The target is the N-terminal domain-containing protein of the bacterial co-chaperone DjlA family shown below. The site is mostly helical, with many acidic side chains beside patches of hydrophobic surface, and the binder is an antibody Fv.

Target: MNEQTSAIIRALVPVAWADGEFADKEREVLDALLDAYEATEEEKAALRDYAKEKRTLDDINLQDLSAADRRVLLQLAVLVSFADGEQHAAESKLLSELVTKLKIPADEAKSVMAEAEARAKKNLKLL

Starting design: VH: QVQLVQSGAEVKKPGASVKVSCKASGYIFYYSGIHWVRQAPGQGLEWMGYIFQINGKEKYNEKFKGKATMTSDTSASTAYMELSSLRSDDTAVYYCARKDDWHNALAYWGQGTTVTVSS VL: DIVMTQSPSTLSASVGDRVTITCKASQSINKYLAWYQQKPGKAPKLLISDASTLQSGVPSRFSGSGSGTEFTLTISSLQPDDFATYFCQQYYSYPWTFGQGTKLEIK

Predicted starting complex, target first:
């Protein structure tokens, strides 16, 4: 993985933890992303160790994330919010908090999230 | 719960092609790549490559590059592998498999598809 | 490519025996090794991942050990259901590679 992709995926760990639990389905999505971006076994192990401790959105290091990286992170956070095939109200609220933390303008965030939600619903509803 | 169900046995002549399907259920297909493994009669196992649905990434063992083409249809939860320009030494059982969650070993396997190439 | 070499190729044993199968990698693969059992006409079944982690539902008589280049699969007390072919597989680097297999036969 390149450094940009690694920083984005690392920031998803706080997102997966944000309701106080790191569920099996959220681990599945993160593992899928690690595989999709060809993480080495050492990179996977490092992320798994990072995920062992409870995290909050305040653990996201904005200095590691460009403006473009933050939009990608939001797209992937929407995907994580559909980890069991549908999005619940608590996850929708979490995404609003994430938008604020990432300092993404509201109009742009709405557009990014709507497109990501449509893609998730299309690709994930078959279970 | 997790199931991979492959298409039935095929008998082909040299020079033909074959497309093997692998239908997934019991998990979100989009999140887990499908690996393909071949086993020639009386032989060991060979990893052929994978296709990963979340970003469309394909990776092939160099030995099968140009021979095998891996695709998927997310709406049908189905992966495909096409073998072109078949030869008698392509006769084998072809398995689809997916890795375990959080682990990298191949935990879930299809039943296998026997492809026989004979003149 | 990382070459995986199993020994022995064929092993004859009796019910109740302790058996070991060895897998050697041509270069270090850390702990990233799996063991599979395969019966005739069936798909491989995952027994052990990460050299020593027993897959859910696999009997505790199966164990794995090793790291780096040398790995073992041990069956502590052989049962009739254990007569099969066993494969090791590395997933440290692409292409993923399997050992040639060890056929465990009834004596």
């Amino acid at each position: 993985m390149n450094e940009q992709t690694s920083a984005i995926i690392r920031a998803l760990v706080p997102v997966a933890w944000a309701d106080g639990e790191f569920a099996d389905k959220e681990r599945e999505v993160l593992d899928a992303l690690l595989d999709a971006y060809e993480a080495t076994e050492e990179e996977k192990a490092a992320l798994r160790d990072y995920a062992k401790e409870k995290r909050t959105l305040d653990d996201i290091n904005l200095q590691d994330l460009s403006a473009a990286d933050r939009r990608v992170l939001l797209q992937l956070a929407v995907l994580v919010s559909f980890a069991d095939g549908e999005q619940h109200a608590a996850e929708s609220k979490l995404l609003s908090e994430l938008v604020t933390k990432l300092k993404i303008p509201a109009d742009e965030a709405k557009s990014v999230m709507a497109e990501a939600e449509a893609r998730a619903k299309k690709n994930l509803k078959l279970l | 719960q997790v199931q991979l169900v492959q298409s039935g046995a095929e008998v082909k002549k040299p020079g033909a092609s074959v497309k093997v399907s692998c239908k997934a259920s019991g998990y979100i297909f989009y999140y887990s790549g499908i690996h393909w493994v071949r086993q020639a009669p009386g032989q060991g196992l060979e990893w052929m490559g994978y296709i990963f649905q979340i970003n469309g990434k394909e990776k092939y063992n160099e030995k099968f590059k140009g021979k095998a083409t891996m695709t998927s249809d997310t709406s049908a939860s189905t992966a495909y592998m096409e073998l072109s320009s078949l030869r008698s030494d392509d006769t084998a059982v072809y398995y689809c498999a997916r890795k375990d969650d959080w682990h990298n070993a191949l935990a879930y396997w299809g039943q296998g598809t026997t492809v026989t190439v004979s003149s | 490519d990382i070459v995986m070499t199993q020994s022995p190729s064929t092993l004859s044993a009796s019910v109740g025996d302790r058996v070991t199968i060895t897998c050697k990698a041509s270069q270090s693969i850390n702990k990233y090794l799996a063991w599979y059992q395969q019966k005739p006409g069936k798909a491989p079944k995952l027994l052990i991942s990460d050299a020593s982690t027993l897959q859910s539902g696999v009997p505790s008589r199966f164990s794995g050990s090793g790291s780096g280049t040398e790995f073992t699969l041990t069956i502590s007390s052989l049962q009739p259901d254990d007569f099969a072919t066993y494969f090791c597989q590395q997933y440290y680097s692409y292409p993923w590679t399997f050992g040639q297999g060890t056929k465990l036969e009834i004596k």

All structures here are computed, and each effect on binding comes from a calculation, with no experiment behind it. Numbering runs sequentially along each chain; binder residues are marked VH or VL, and unmarked residues belong to the target. Each trial is compared with the baseline, the best design up to that point.

Trial 1 makes the substitution VL Y32F, removing the hydroxyl from a CDR-L1 ring that rests against the target's Glu41. By the model, the variant is less likely to bind. It cannot be placed on the target with confidence, so there are no contacts to explain why.

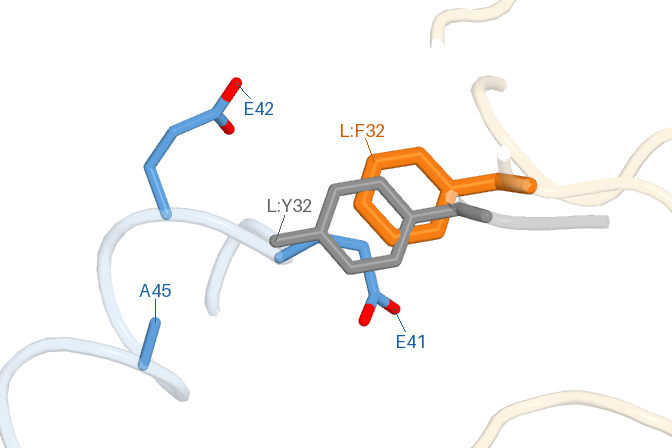
VL Y32F near Glu41, Glu42 and Ala45, with the old side chain gray, the new one orange and target residues blue. Each close-up shows one of several predicted models, with close polar atoms joined by dashes; only those that persist from model to model count as bonds in the text.

Trial 2 is VH F52L, in CDR-H2, where the phenylalanine lies against Asp35 and Ala36. The model finds this design far more likely to bind, and it becomes the baseline. The leucine touches only Asp35, and VH Tyr30, VH Lys57 and VH Lys99 each lose some packing. Lost contacts hardly explain a gain, but a smaller side chain may sit more comfortably against this helix.

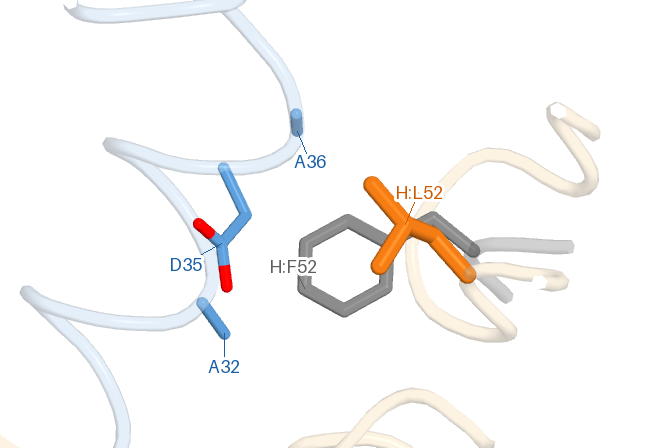
VH F52L beside target Ala32, Asp35 and Ala36.

Trial 3 combines VH Y30A/VL Y92H. The first tyrosine, in CDR-H1, touches Asn123; the second, in CDR-L3, lies against Glu41 and Glu42 and hydrogen-bonds to the latter. Predicted binding becomes less likely. The alanine still reaches Asn123, while the histidine keeps the hydrogen bond without the packing. Either smaller side chain could be responsible.

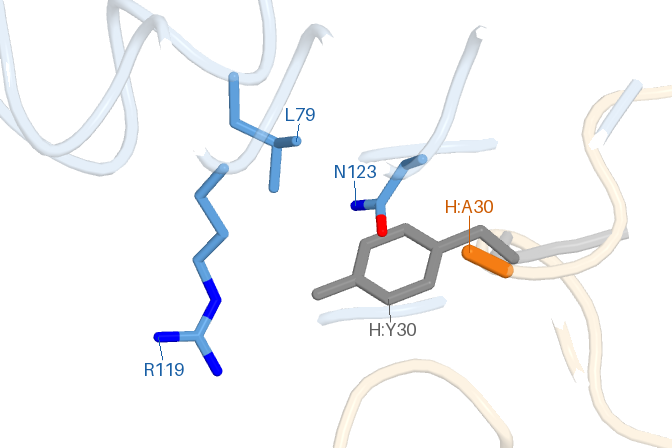
VH Y30A with target Leu79, Arg119 and Asn123.

In trial 4, VH Y30F/W102E changes the tyrosine on Asn123 along with a CDR-H3 tryptophan, which nestles against Phe22, Arg27 and Arg48 and hydrogen-bonds to Arg48 through its backbone. The result is far less likely to bind, by the model. The phenylalanine stays on Asn123, but the glutamate finds no lasting partner, and salt bridges to Glu28, Asp31 and Glu38 disappear. Losing the tryptophan's broad ring is the likelier cause, though this pair does not isolate it.

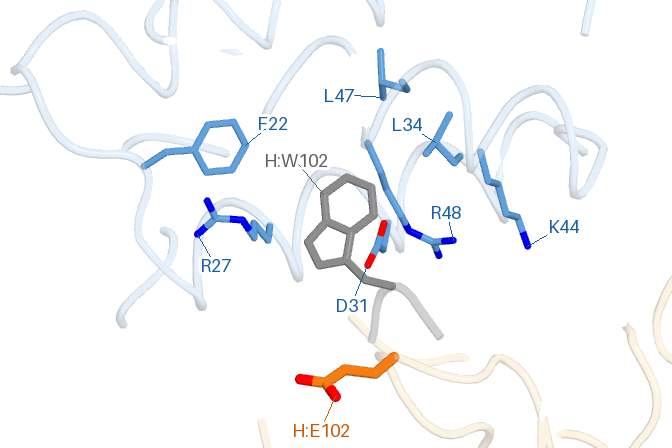
VH W102E among target residues including Phe22, Arg27, Asp31 and Arg48.

Trial 5, VH Y31F/W102G, alters that tryptophan and a CDR-H1 tyrosine seated among Val29, Leu79, Ala83 and Leu124. The model rates binding far less likely. No reliable arrangement of the complex emerges, so blaming glycine's missing side chain is only a chemical guess.

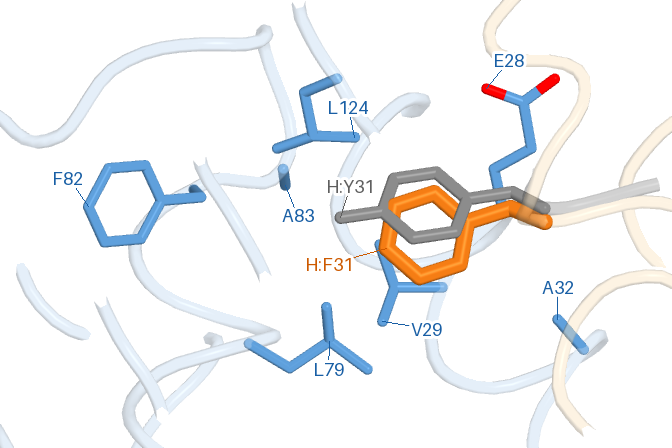
VH Y31F, laid onto the earlier design's pose, near target Val29, Leu79, Ala83 and Leu124.

Trial 6 takes VH Y30A alone, trimming the ring that meets Asn123. This design is less likely to bind in the model. Alanine keeps that contact, but neighboring VH Tyr31 loses Leu124, which suggests that a large side chain here helps position the loop.

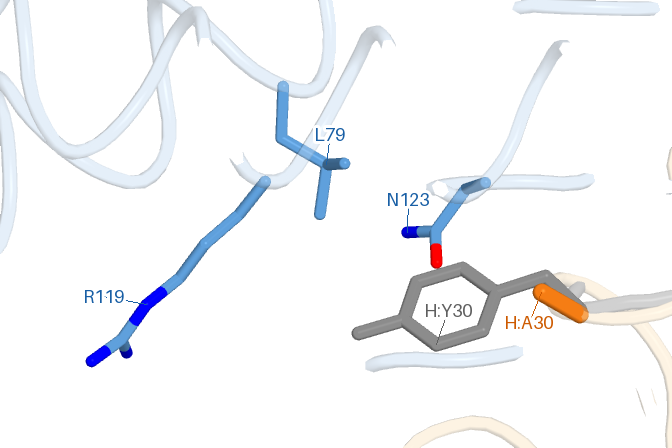
VH Y30A beside target Leu79, Arg119 and Asn123.

Trial 7, VH Y30H, offers Asn123 a smaller, more polar ring in place of the tyrosine. The computed likelihood of binding falls. Histidine both touches Asn123 and hydrogen-bonds to it, while VH Asn55 loses its bond to the backbone of Ala36. The local gain may be outweighed by a poorer fit elsewhere.

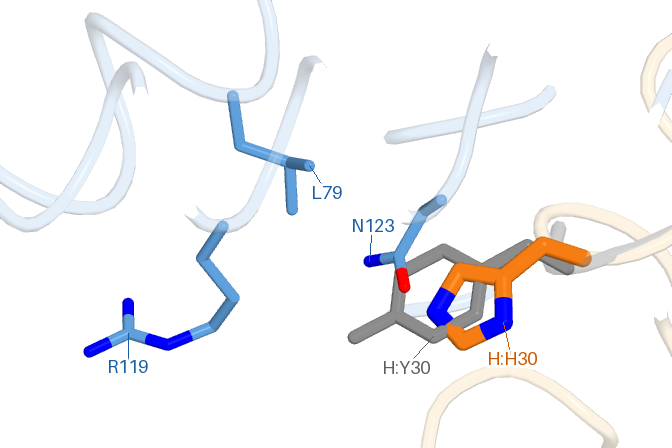
VH Y30H near target Leu79, Arg119 and Asn123.

Trial 8 joins VL Y32F/Y92H, replacing two tyrosines that touch Glu41, the second of which also touches and hydrogen-bonds to Glu42. By the model, the pair is more likely to bind, and both substitutions enter the baseline. VL Phe32 spreads across Glu41, Glu42 and Ala45, VL His92 keeps the bond to Glu42, and VH Asn104 settles against Glu41, although VH Lys57 loses its salt bridge to Glu38.

Each substitution has appeared in a losing design. Perhaps the smaller histidine leaves room for the phenylalanine, but VL Y32F was tried alone only before VH F52L, so that change of background could also matter.

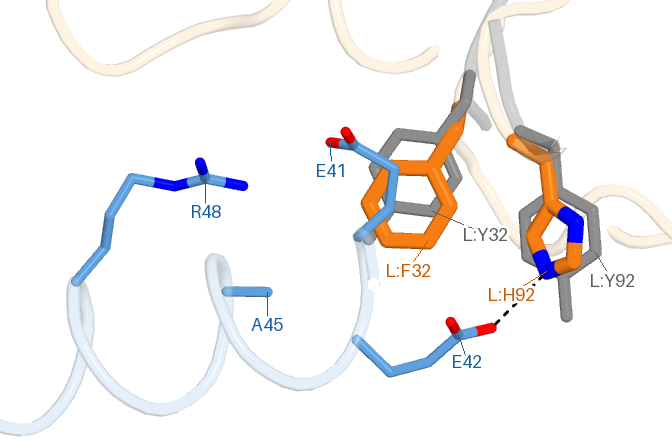
VL Y32F/Y92H facing target Glu41, Glu42, Ala45 and Arg48.

Trial 9 is VH W102E by itself. The tryptophan now contacts Phe22, Arg27, Leu30, Asp31 and Arg48. With glutamate, the modelled design is far less likely to bind. The new side chain touches Arg27 and forms a salt bridge with it, but gives up the other partners. A matched charge apparently cannot replace such broad packing.

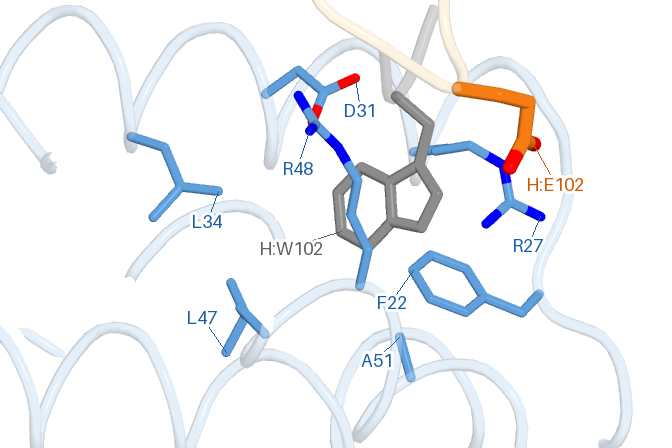
VH W102E with target residues including Phe22, Arg27, Asp31 and Arg48.

Trial 10 makes VH I28N/VL F32Y. The CDR-H1 isoleucine leans on Asp84 and Leu124, and the phenylalanine covers Glu41, Glu42 and Ala45. Binding is less likely, according to the model. The asparagine only grazes Leu124, the restored tyrosine reaches just Glu41, and VH Trp102 slips off Asp31. Thinner packing at either site could explain the drop, which comes despite VH Lys57 regaining its salt bridge.

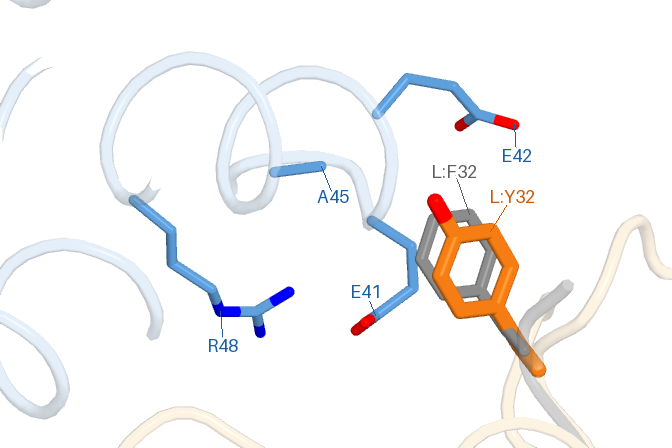
VL F32Y beside target Glu41, Glu42, Ala45 and Arg48.

Trial 11 brings VH Y30L/VL N30I. In this baseline the tyrosine touches and hydrogen-bonds to Asn123, while the CDR-L1 asparagine just brushes Glu42. The model judges the variant less likely to bind. Leucine meets Asn123 without the bond, and isoleucine presses against Glu42. Both put a nonpolar group beside a polar one, and either may carry the cost.

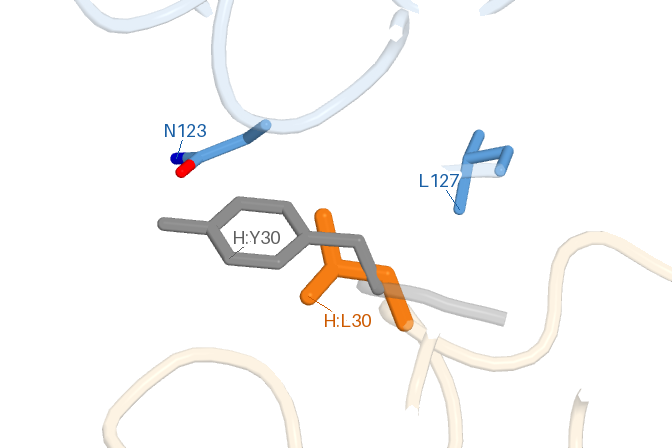
VH Y30L near target Asn123 and Leu127.

Trial 12 applies VH Y30A to the current baseline, removing the ring and hydroxyl that engage Asn123. Binding again comes out less likely in the model. The alanine has no stable contact, VH Ile28 leaves Asp84 and VH Trp102 stops packing against Asp31. A new salt bridge from VH Asp101 to Arg27 seems too little to compensate.

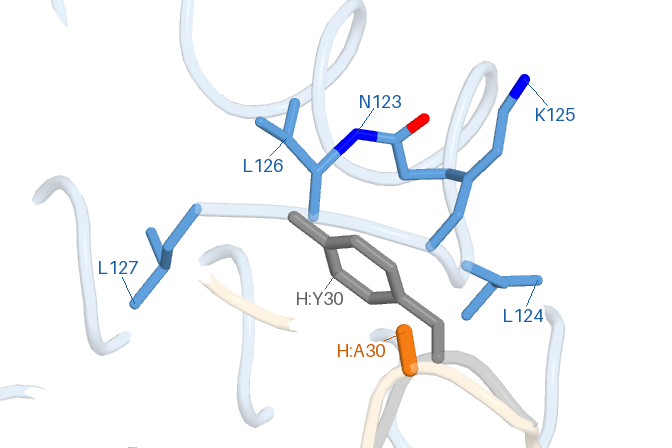
VH Y30A alongside the target stretch from Asn123 to Leu127.

Trial 13 is VH Y31M/N55A. The tyrosine sits among Val29, Leu79, Ala83 and Leu124, and the CDR-H2 asparagine rests on Ala36. This combination is predicted to be less likely to bind. Alanine holds on to Ala36, but methionine retains only Val29. That points toward the lost ring, since a flexible chain may fill the patch poorly, though the two effects are not separated.

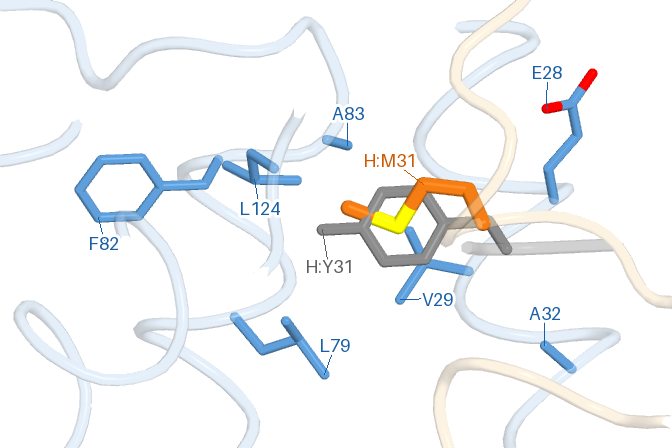
VH Y31M among target residues including Val29, Leu79, Ala83 and Leu124.

Trial 14, VH Y27Q/VL F32R, replaces a CDR-H1 tyrosine with no regular target contact and the phenylalanine over Glu41, Glu42 and Ala45. By the model, binding is far less likely. The arginine touches Glu41 and forms a salt bridge with Glu42, yet VH Ile54 loses Ala32 and VH Trp102 loses Leu30 and Asp31. The long arginine may shift the whole binder, or VH Tyr27 may support its loop from within.

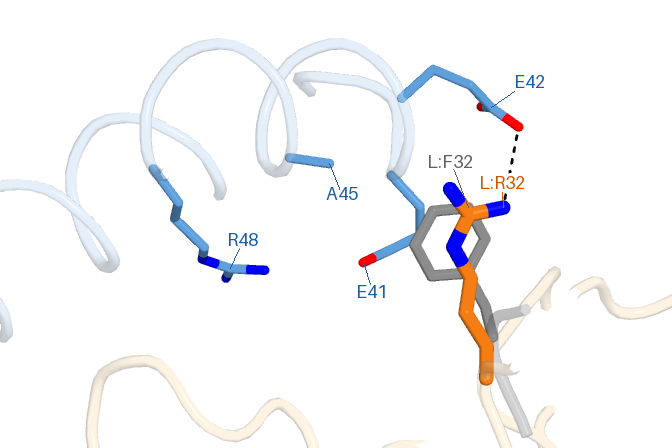
VL F32R facing target Glu41, Glu42, Ala45 and Arg48.

Trial 15 changes CDR-H3 with VH D100G/N104S. The aspartate has no consistent partner on the target, while the asparagine touches Glu41 and hydrogen-bonds to it and to Lys44. The model finds this design more likely to bind, making it the baseline. Serine keeps both bonds, and glycine lightly meets Asp31. The backbone bond of VH Trp102 moves from Arg48 to Asp31, and VH Lys57 pairs with Glu38 again, though VH Lys99 comes near the like charge of Arg48. Removing a negative charge near an acidic surface may help, as may a less crowded loop, but neither substitution can be credited alone.

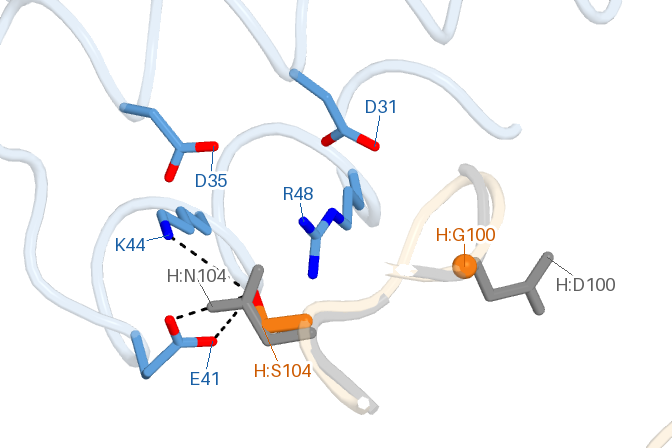
VH D100G/N104S with target Asp31, Asp35, Glu41, Lys44 and Arg48.

Trial 16 makes VH Y30R, exchanging the tyrosine that touches and hydrogen-bonds to Asn123. The variant is about as likely to bind, by the model, and the baseline stays. Arginine bonds to the backbone of Ala120 and lies against Leu126, while VH Ile54 picks up Leu126 and Leu127 and VH Tyr31 loses Leu124. Its length and polar tip seem to allow a different but comparable set of contacts.

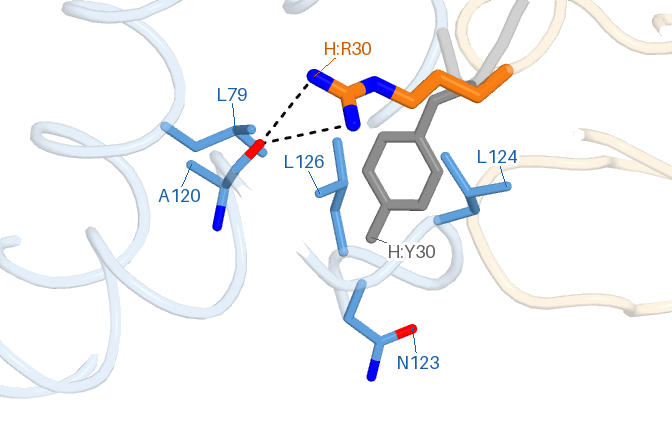
VH Y30R near target Leu79, Ala120, Asn123, Leu124 and Leu126.

The best design overall is the one from trial 15, carrying VH F52L/D100G/N104S and VL Y32F/Y92H. By the model it is far more likely to bind than the start, and its interface is predicted with confidence.

Final design: VH: QVQLVQSGAEVKKPGASVKVSCKASGYIFYYSGIHWVRQAPGQGLEWMGYILQINGKEKYNEKFKGKATMTSDTSASTAYMELSSLRSDDTAVYYCARKGDWHSALAYWGQGTTVTVSS VL: DIVMTQSPSTLSASVGDRVTITCKASQSINKFLAWYQQKPGKAPKLLISDASTLQSGVPSRFSGSGSGTEFTLTISSLQPDDFATYFCQQYHSYPWTFGQGTKLEIK

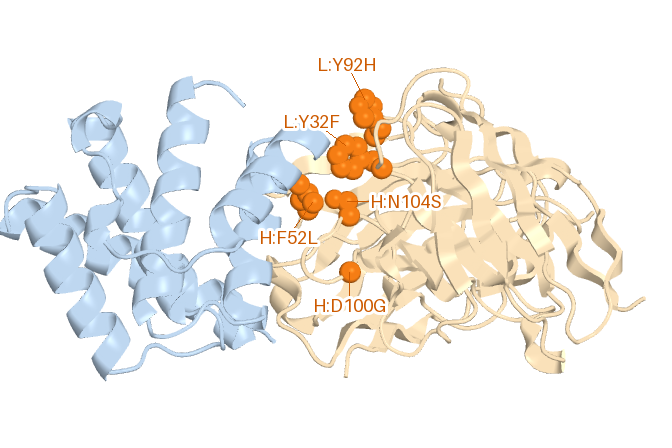
The whole final complex, with the target pale blue, the binder pale orange and the side chains that differ from the start as orange spheres.

Against this target, the predictions favor broad aromatic packing. The clearest case is VH Trp102, lying across Phe22, Arg27, Leu30, Asp31 and Arg48. VH Tyr31 and VH Ile28 cover the patch around Leu124, though both were changed only in pairs. VH position 30 suits a large side chain with a polar tip, tyrosine or arginine, while VH position 52 does much better with leucine than phenylalanine.

Around Glu41 and Glu42, the favored arrangement is VL Phe32 together with VL His92, plus the compact pair VH Gly100 and VH Ser104. VH Lys57, VH Arg98 and VH Lys99, never varied here, supply predicted salt bridges to Glu38, Glu28 and Asp31, respectively. The predictions argue against shrinking the CDR-H1 contact residues, and against trading the ring at VH 102, or possibly VL 32, for a charged side chain, even one that forms a salt bridge.